# Side-chain swaps in a minibinder against a methyltransferase type 11 domain-containing protein

Target sequence: MRTELKNKRKINVGSGNLAFNNDWFSCDIEILDITKKTDWYLLLGYYKVSNIFAEHVWEHLDDKDTDIANKNCYRFLKKNGRLRIAVPDGYHPSKDYIDYVKPNGTGLGADDHKILYNYSIMKEKLEKIGFKVKLLEYWDEHGVFHHEDWKDKHGKVMRSKRYDLRNADGSLSYTSLIVDAIK

Starting binder sequence: MSIKEYAKEIKKLLRKLLEDFLNQKIDEGNSKELEEKIKKLEKIQKLYQEYFLPLYFKAKARRRRYF

Predicted starting complex, target first:
Amino acid sequence: MRTELKNKRKINVGSGNLAFNNDWFSCDIEILDITKKTDWYLLLGYYKVSNIFAEHVWEHLDDKDTDIANKNCYRFLKKNGRLRIAVPDGYHPSKDYIDYVKPNGTGLGADDHKILYNYSIMKEKLEKIGFKVKLLEYWDEHGVFHHEDWKDKHGKVMRSKRYDLRNADGSLSYTSLIVDAIK
Amino acid sequence: MSIKEYAKEIKKLLRKLLEDFLNQKIDEGNSKELEEKIKKLEKIQKLYQEYFLPLYFKAKARRRRYF
């Protein structure tokens, strides 16, 4: 563990127990609270990573904490580094989906959700920090689903068109708003 | 005190130390003051990596032994 962190190019935040490959360092909140600049310095010092990945973390942050987390990610990414974020999509057309994921919704953990994102809100908040934003999977305000063939090497989103088991019948029963923010 | 709780106390202390240090005002155009600040940060980070992280991972591995 001593120098192994300095050799890791990528961090997965808020995951708890998911392991990707040897190139990723997985953090739970006890290792890295993304809203605490001190935690970032404790973990990384002056080292900067090529990738940060967060699956269903940002929706738990209020507006102020989101800005702090976005600034911290920007600071600790290398030039051209990539932050991949997946969150519940507020433009998903299913009423059952929205009732499940909305703040205080019926889904597990939804009682702690603060923001129900859509592509426009997420893009605006990230661009404010200085990121260039790429939309990987999202619903628009007209109920149309958009996606591209994003690469697992930058973060494998399980709650996605491709990987969520609820979509096994070919439906879009569960998708996330998935974006890449490029420094 | 459990190993997990001990690790959390170490992190709490290191957070506090680093927070106080980061709030310290220096003239960053003064290369000596900047160099000293960098060295102190590296010492604090070293304590985090050598004491907190190994203890936390050790506590995590012990929980898995019971499943």

The target is a methyltransferase type 11 domain-containing protein from Flavobacteriaceae, or possibly one domain of it. The 67-residue binder sets two helices against a site that combines a target helix (Thr38, Asp39, Tyr41, Leu42, Leu43) with loops (Asp28, Glu30, Ile31, Tyr46). All structures and binding outcomes described here come from computation, not measurement.

Each design is made from, and compared with, the current lead, initially the starting binder. Residues below belong to the binder unless marked as the target's.

## Around target Asp39 and Leu42

The swap p.Lys11Glu is a predicted loss. In helix 1, Lys11 forms a salt bridge with target Asp39 and hydrogen bonds to the backbone of target Glu30 and Ile31. The variant cannot be placed reliably, plausibly because glutamate repels the aspartate and cannot donate those bonds.

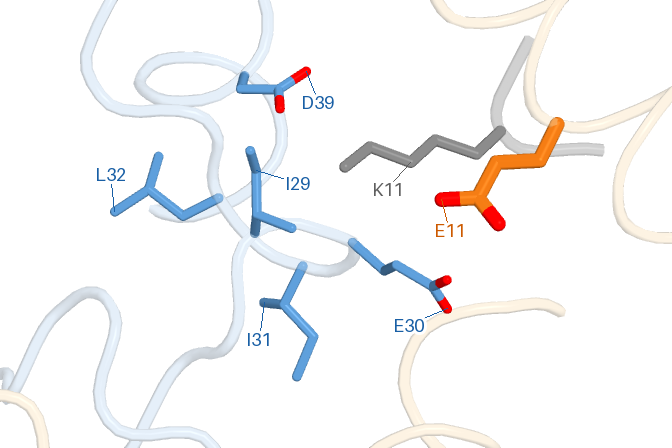
The p.Lys11Glu variant overlaid on the earlier pose, with the old side chain gray, the new one orange, and target residues including Glu30, Ile31 and Asp39 blue. Here and below, any dashes link polar atoms that lie close in one sampled model; the text goes by what most predictions agree on, which may be fewer bonds.

The design p.Lys11Asp + p.Tyr48Leu + p.Gln49Asn is far inferior by the score, and its pose is uncertain. Besides reversing the charge at position 11, it removes Tyr48, which hydrogen bonds to the target Ile31 backbone and rests against target Leu42 and Leu43. Gln49 makes only marginal contact. The individual effects cannot be separated.

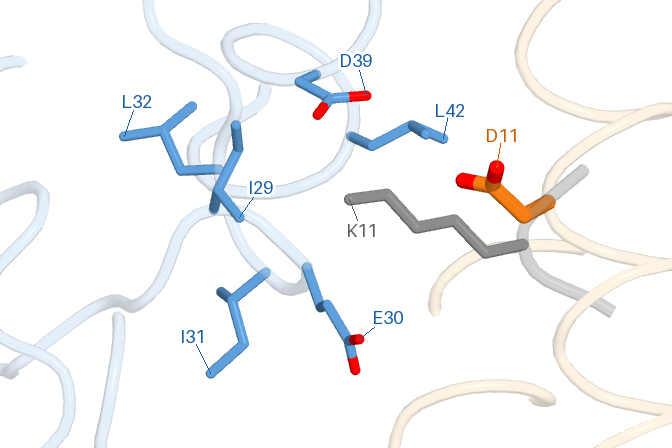
The p.Lys11Asp swap overlaid on the earlier pose, near target Glu30, Ile31 and Asp39.

The calculation strongly disfavors p.Leu14Ala + p.Leu18Phe + p.Leu41Val. The original leucines together cover target Thr38, Tyr41, Leu42 and Tyr46. No dependable pose emerges, and shrinking two side chains while enlarging another may spoil the hydrophobic fit.

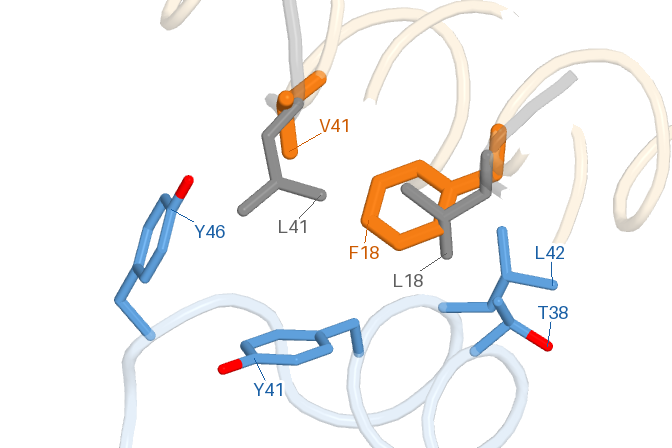
The p.Leu18Phe and p.Leu41Val swaps with target Thr38, Tyr41, Leu42 and Tyr46.

## The target loop from Asp28 to Ile31

The swap p.Tyr56Asn is predicted to be tolerated, about level with the current lead, and is not kept. Tyr56 hydrogen bonds to target Asp28 and lies along target Asp28, Glu30 and Ile31, whereas asparagine contacts only the isoleucine. The binder shifts: Lys11 gains contact with target Leu42, while Tyr48 loses its backbone bond and Phe57 leaves target Ile31. The contacts do not explain why this costs so little.

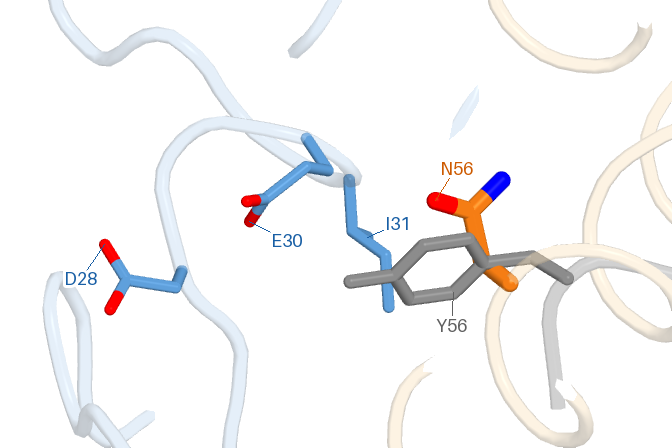
The p.Tyr56Asn swap beside target Asp28, Glu30 and Ile31.

With p.Phe52Met + p.Phe57Leu + p.Lys60Arg, the design is a poorer predicted binder. In the current lead, Phe52 grazes the loop, Phe57 contacts target Ile31, and Lys60 pairs with target Asp28 and bonds to the target Gly16 backbone. The variant preserves charge and hydrophobic character yet lacks a reliable pose, suggesting that shape matters somewhere in this group.

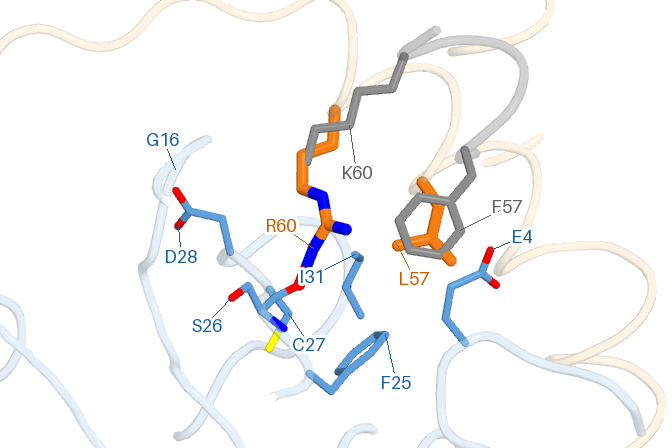
The p.Lys60Arg and p.Phe57Leu swaps near target Gly16, Phe25, Asp28 and Ile31.

The combination p.Phe52Pro + p.Leu53Val + p.Tyr56Arg is predicted to be damaging. Leu53 and Tyr56 both lean on target Ile31, and their replacements' contacts are unresolved. Proline may disrupt helix 2, although its effect is not isolated.

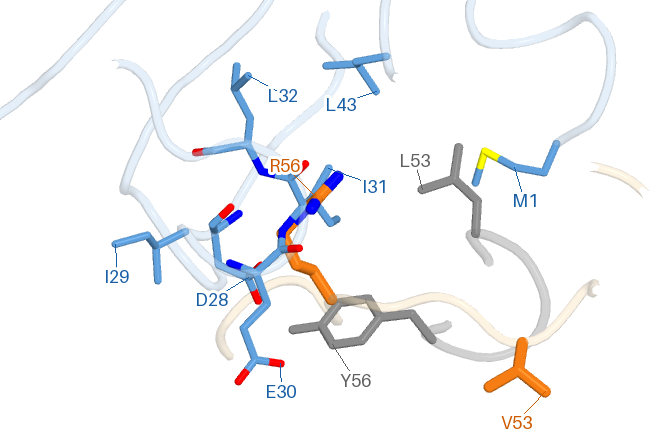
The p.Tyr56Arg and p.Leu53Val swaps overlaid on the earlier pose, near target Asp28, Glu30 and Ile31.

## Helix 2 across target Leu43 and Ile31

The swap p.Gln45Asn is superior by the score and gives a new current lead. Gln45 hydrogen bonds to the backbone of target Leu43; asparagine keeps that bond, adds one to the target Leu42 backbone and contacts target Gly45. The shorter amide apparently suits the end of the target helix. Gln49 also gains a bond to the target Leu43 backbone, while Leu22 loses contact with target Tyr41.

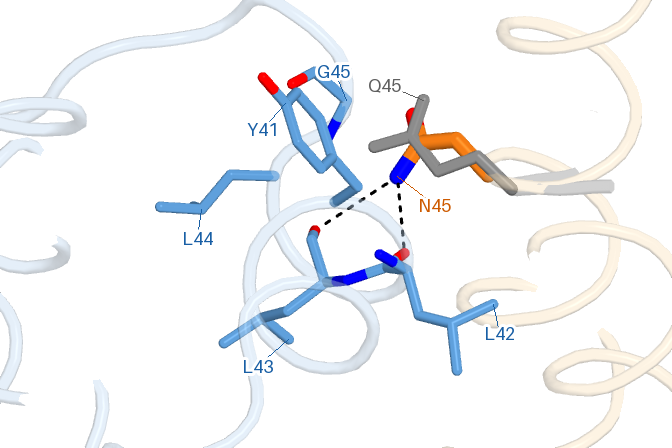
The p.Gln45Asn swap with target Leu42, Leu43 and Gly45.

On this background, p.Gln49Ile brings a large predicted loss. Gln49 touches target Met1 and bonds to the target Leu43 backbone. An isoleucine side chain cannot make that bond, but with no trustworthy pose the cause remains open.

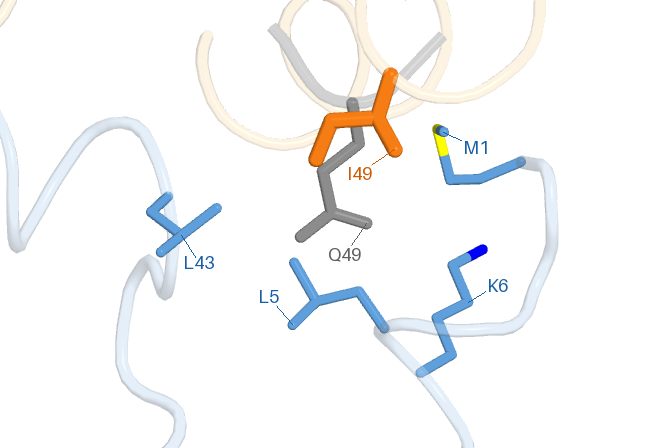
The p.Gln49Ile swap overlaid on the earlier pose, near target Met1, Leu5 and Leu43.

The design p.Tyr48Gln is a much poorer predicted binder, with no well-defined placement. Glutamine can donate a hydrogen bond, but probably cannot both reach the target Ile31 backbone and cover target Leu42 and Leu43 as tyrosine does.

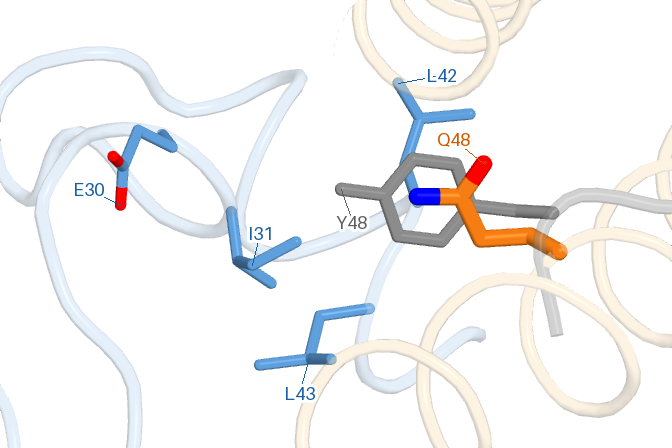
The p.Tyr48Gln swap among target Glu30, Ile31, Leu42 and Leu43.

The combination p.Ile38Glu + p.Gln49Ile + p.Phe52Trp is a large predicted gain and becomes the current lead. Ile49 trades the backbone bond for packing against target Arg2, Leu5 and Leu43, while still touching target Met1. Glu38 and Trp52 keep their predecessors' contacts with target Tyr46 and Ile31, respectively. Among other changes, Arg15 reaches target Lys36, Leu22 regains target Tyr41, and Phe57 loses target Phe25. Since p.Gln49Ile alone is strongly disfavored, its effect appears to depend on one or both companion swaps.

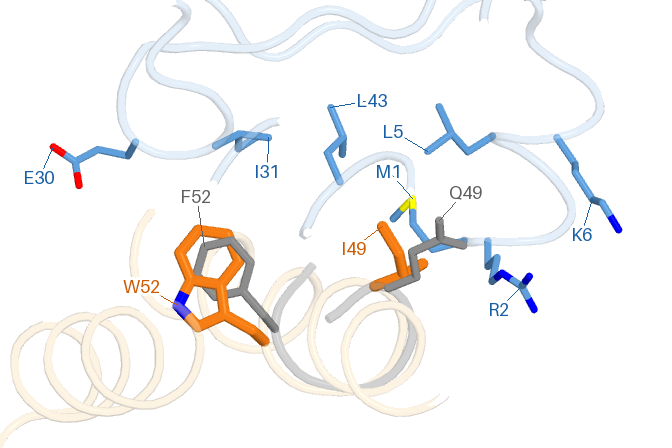
The p.Gln49Ile and p.Phe52Trp swaps with target Met1, Arg2, Leu5, Ile31 and Leu43.

The design p.Lys11Met + p.Glu42Tyr + p.Tyr48Phe is strongly disfavored by the calculation and cannot be positioned with confidence. Methionine lacks the charge that pairs with target Asp39, and phenylalanine lacks the hydroxyl for bonding to the target Ile31 backbone. Either could be responsible, as could the added bulk at position 42, where glutamate only brushes target Arg2.

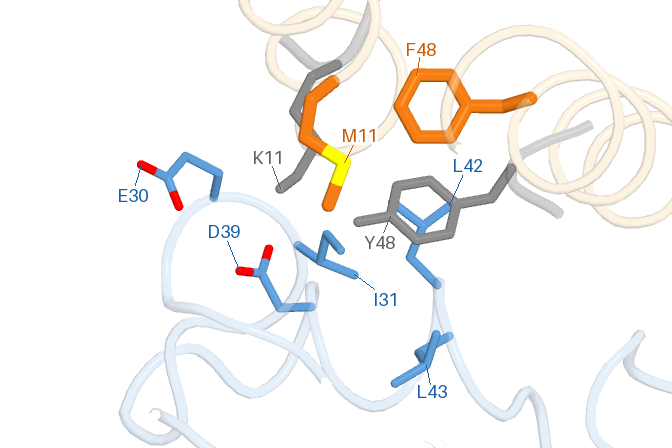
The p.Lys11Met and p.Tyr48Phe swaps near target Glu30, Ile31, Asp39 and Leu42.

A large predicted loss follows p.Tyr56Trp. Tryptophan replaces the phenol that bonds to target Asp28, and the new pose is unreliable. Because asparagine is tolerated without that bond, albeit in the starting binder, excess bulk is the likelier explanation.

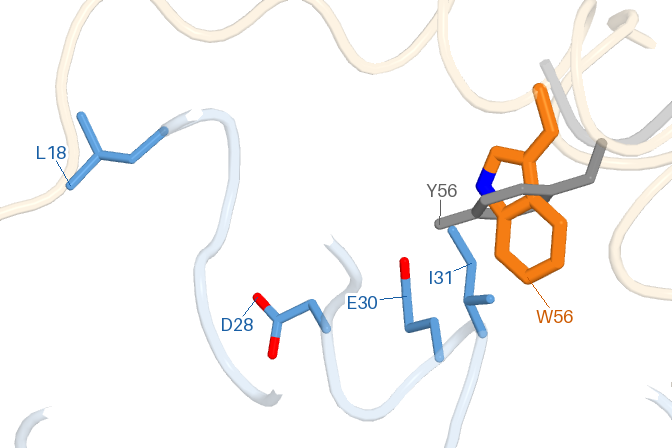
The p.Tyr56Trp swap beside target Asp28, Glu30 and Ile31.

## The target surface from Thr38 to Tyr46

The calculation favors p.Leu18Met + p.Phe21Ala + p.Ile44Leu, which becomes the current lead. Met18 covers target Thr38, Tyr41 and Leu42, as leucine does. Ala21 gives up a faint contact with target Tyr46, and position 44 still only skims target Leu42. Glu19 and Leu22 now reach target Thr38, while Leu41 loses target Tyr41 and Gly45. Helix 1 may settle more snugly, but no single swap can be credited.

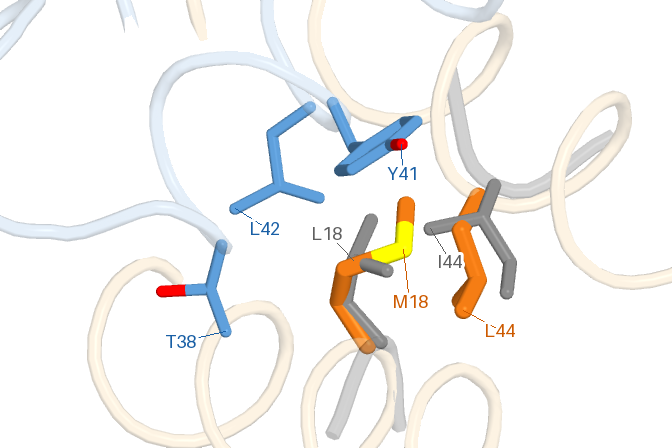
The p.Leu18Met and p.Ile44Leu swaps with target Thr38, Tyr41 and Leu42.

The swap p.Tyr48Asn is predicted to be highly damaging and yields no credible pose. Like glutamine, asparagine presumably cannot substitute for a ring that spans from target Leu42 and Leu43 to the target Ile31 backbone.

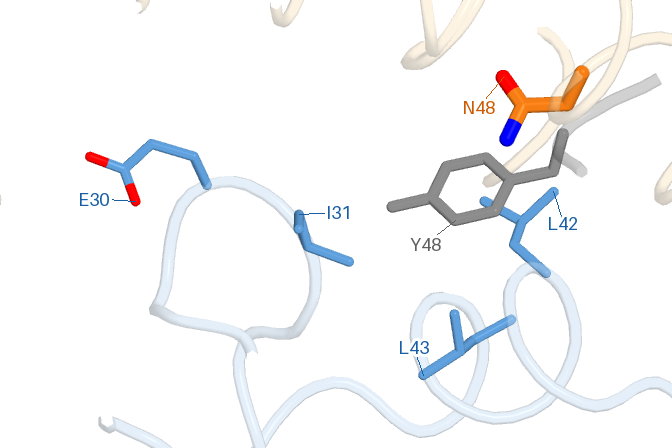
The p.Tyr48Asn swap among target Glu30, Ile31, Leu42 and Leu43.

The design p.Leu41Ile is far inferior by the score. Leu41 sits against target Tyr46, whereas isoleucine merely grazes target Leu42, and the binder shifts. Lys11 moves its backbone bond from target Glu30 to Ile31, and Leu22 leaves target Thr38. Target Tyr46 gains contact with Lys25 and exchanges packing for a hydrogen bond with Glu38. Branching close to the backbone may fit poorly here, consistent with the earlier design containing Val41.

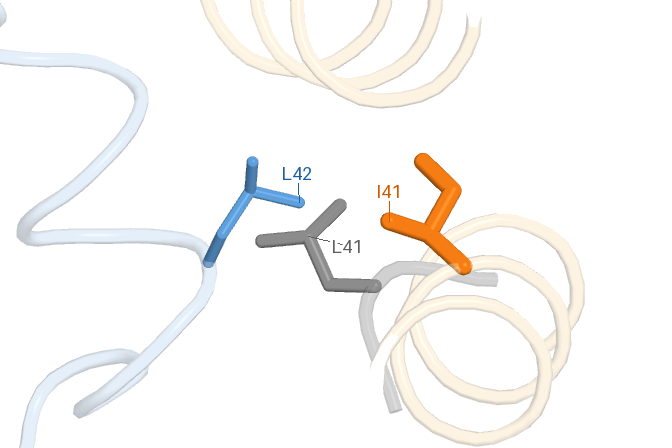
The p.Leu41Ile swap near target Leu42, with the old binder overlaid on the new pose.

The combination p.Lys4Ala + p.Glu19Gln + p.Tyr48Asn gives a much poorer predicted binder, whose contacts cannot be assigned. Lys4 has no persistent target partner, and Glu19 touches target Thr38. Losing Tyr48 is probably sufficient, since the same swap alone causes a large predicted loss.

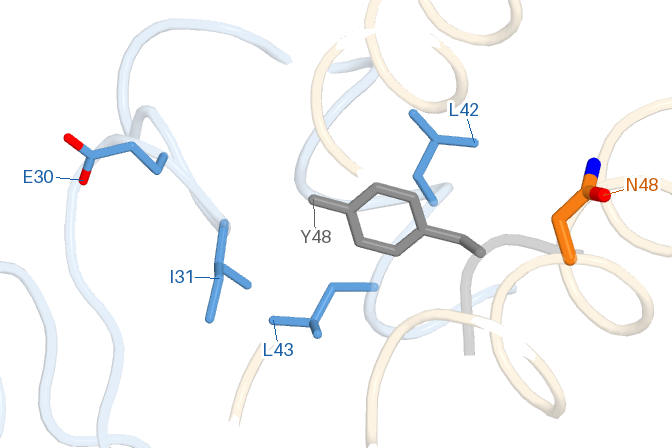
The p.Tyr48Asn swap in this combination, with target Glu30, Ile31, Leu42 and Leu43.

## The whole interface

The best design carries p.Leu18Met + p.Phe21Ala + p.Ile38Glu + p.Ile44Leu + p.Gln45Asn + p.Gln49Ile + p.Phe52Trp. It is far superior to the start by the score, and its interface is predicted with confidence.

Final binder sequence: MSIKEYAKEIKKLLRKLMEDALNQKIDEGNSKELEEKEKKLEKLNKLYIEYWLPLYFKAKARRRRYF

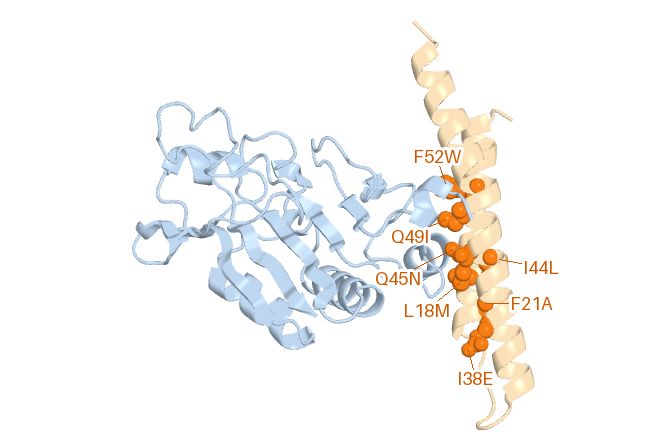
The final complex, with the target pale blue, the binder pale orange and side chains that differ from the start as orange spheres.

The predictions favor hydrophobic coverage of the target helix, secured by salt bridges and hydrogen bonds to backbone. Leu14, Met18, Leu22 and Leu41 cover target Thr38, Tyr41, Leu42 and Tyr46, while Trp52, Leu53, Tyr56 and Phe57 surround target Ile31. Positive side chains meet the acids: Lys11 and Arg15 at target Asp39, and Lys60 at target Asp28. Single swaps most directly support lysine at 11, leucine at 41, the short amide of asparagine at 45 and tyrosine at 48. Isoleucine at 49 is favored only as part of the set with Glu38 and Trp52.

The predictions argue against an acid at 11, a beta-branched residue at 41, an amide in place of the ring at 48, tryptophan at 56 and, less certainly, proline within helix 2.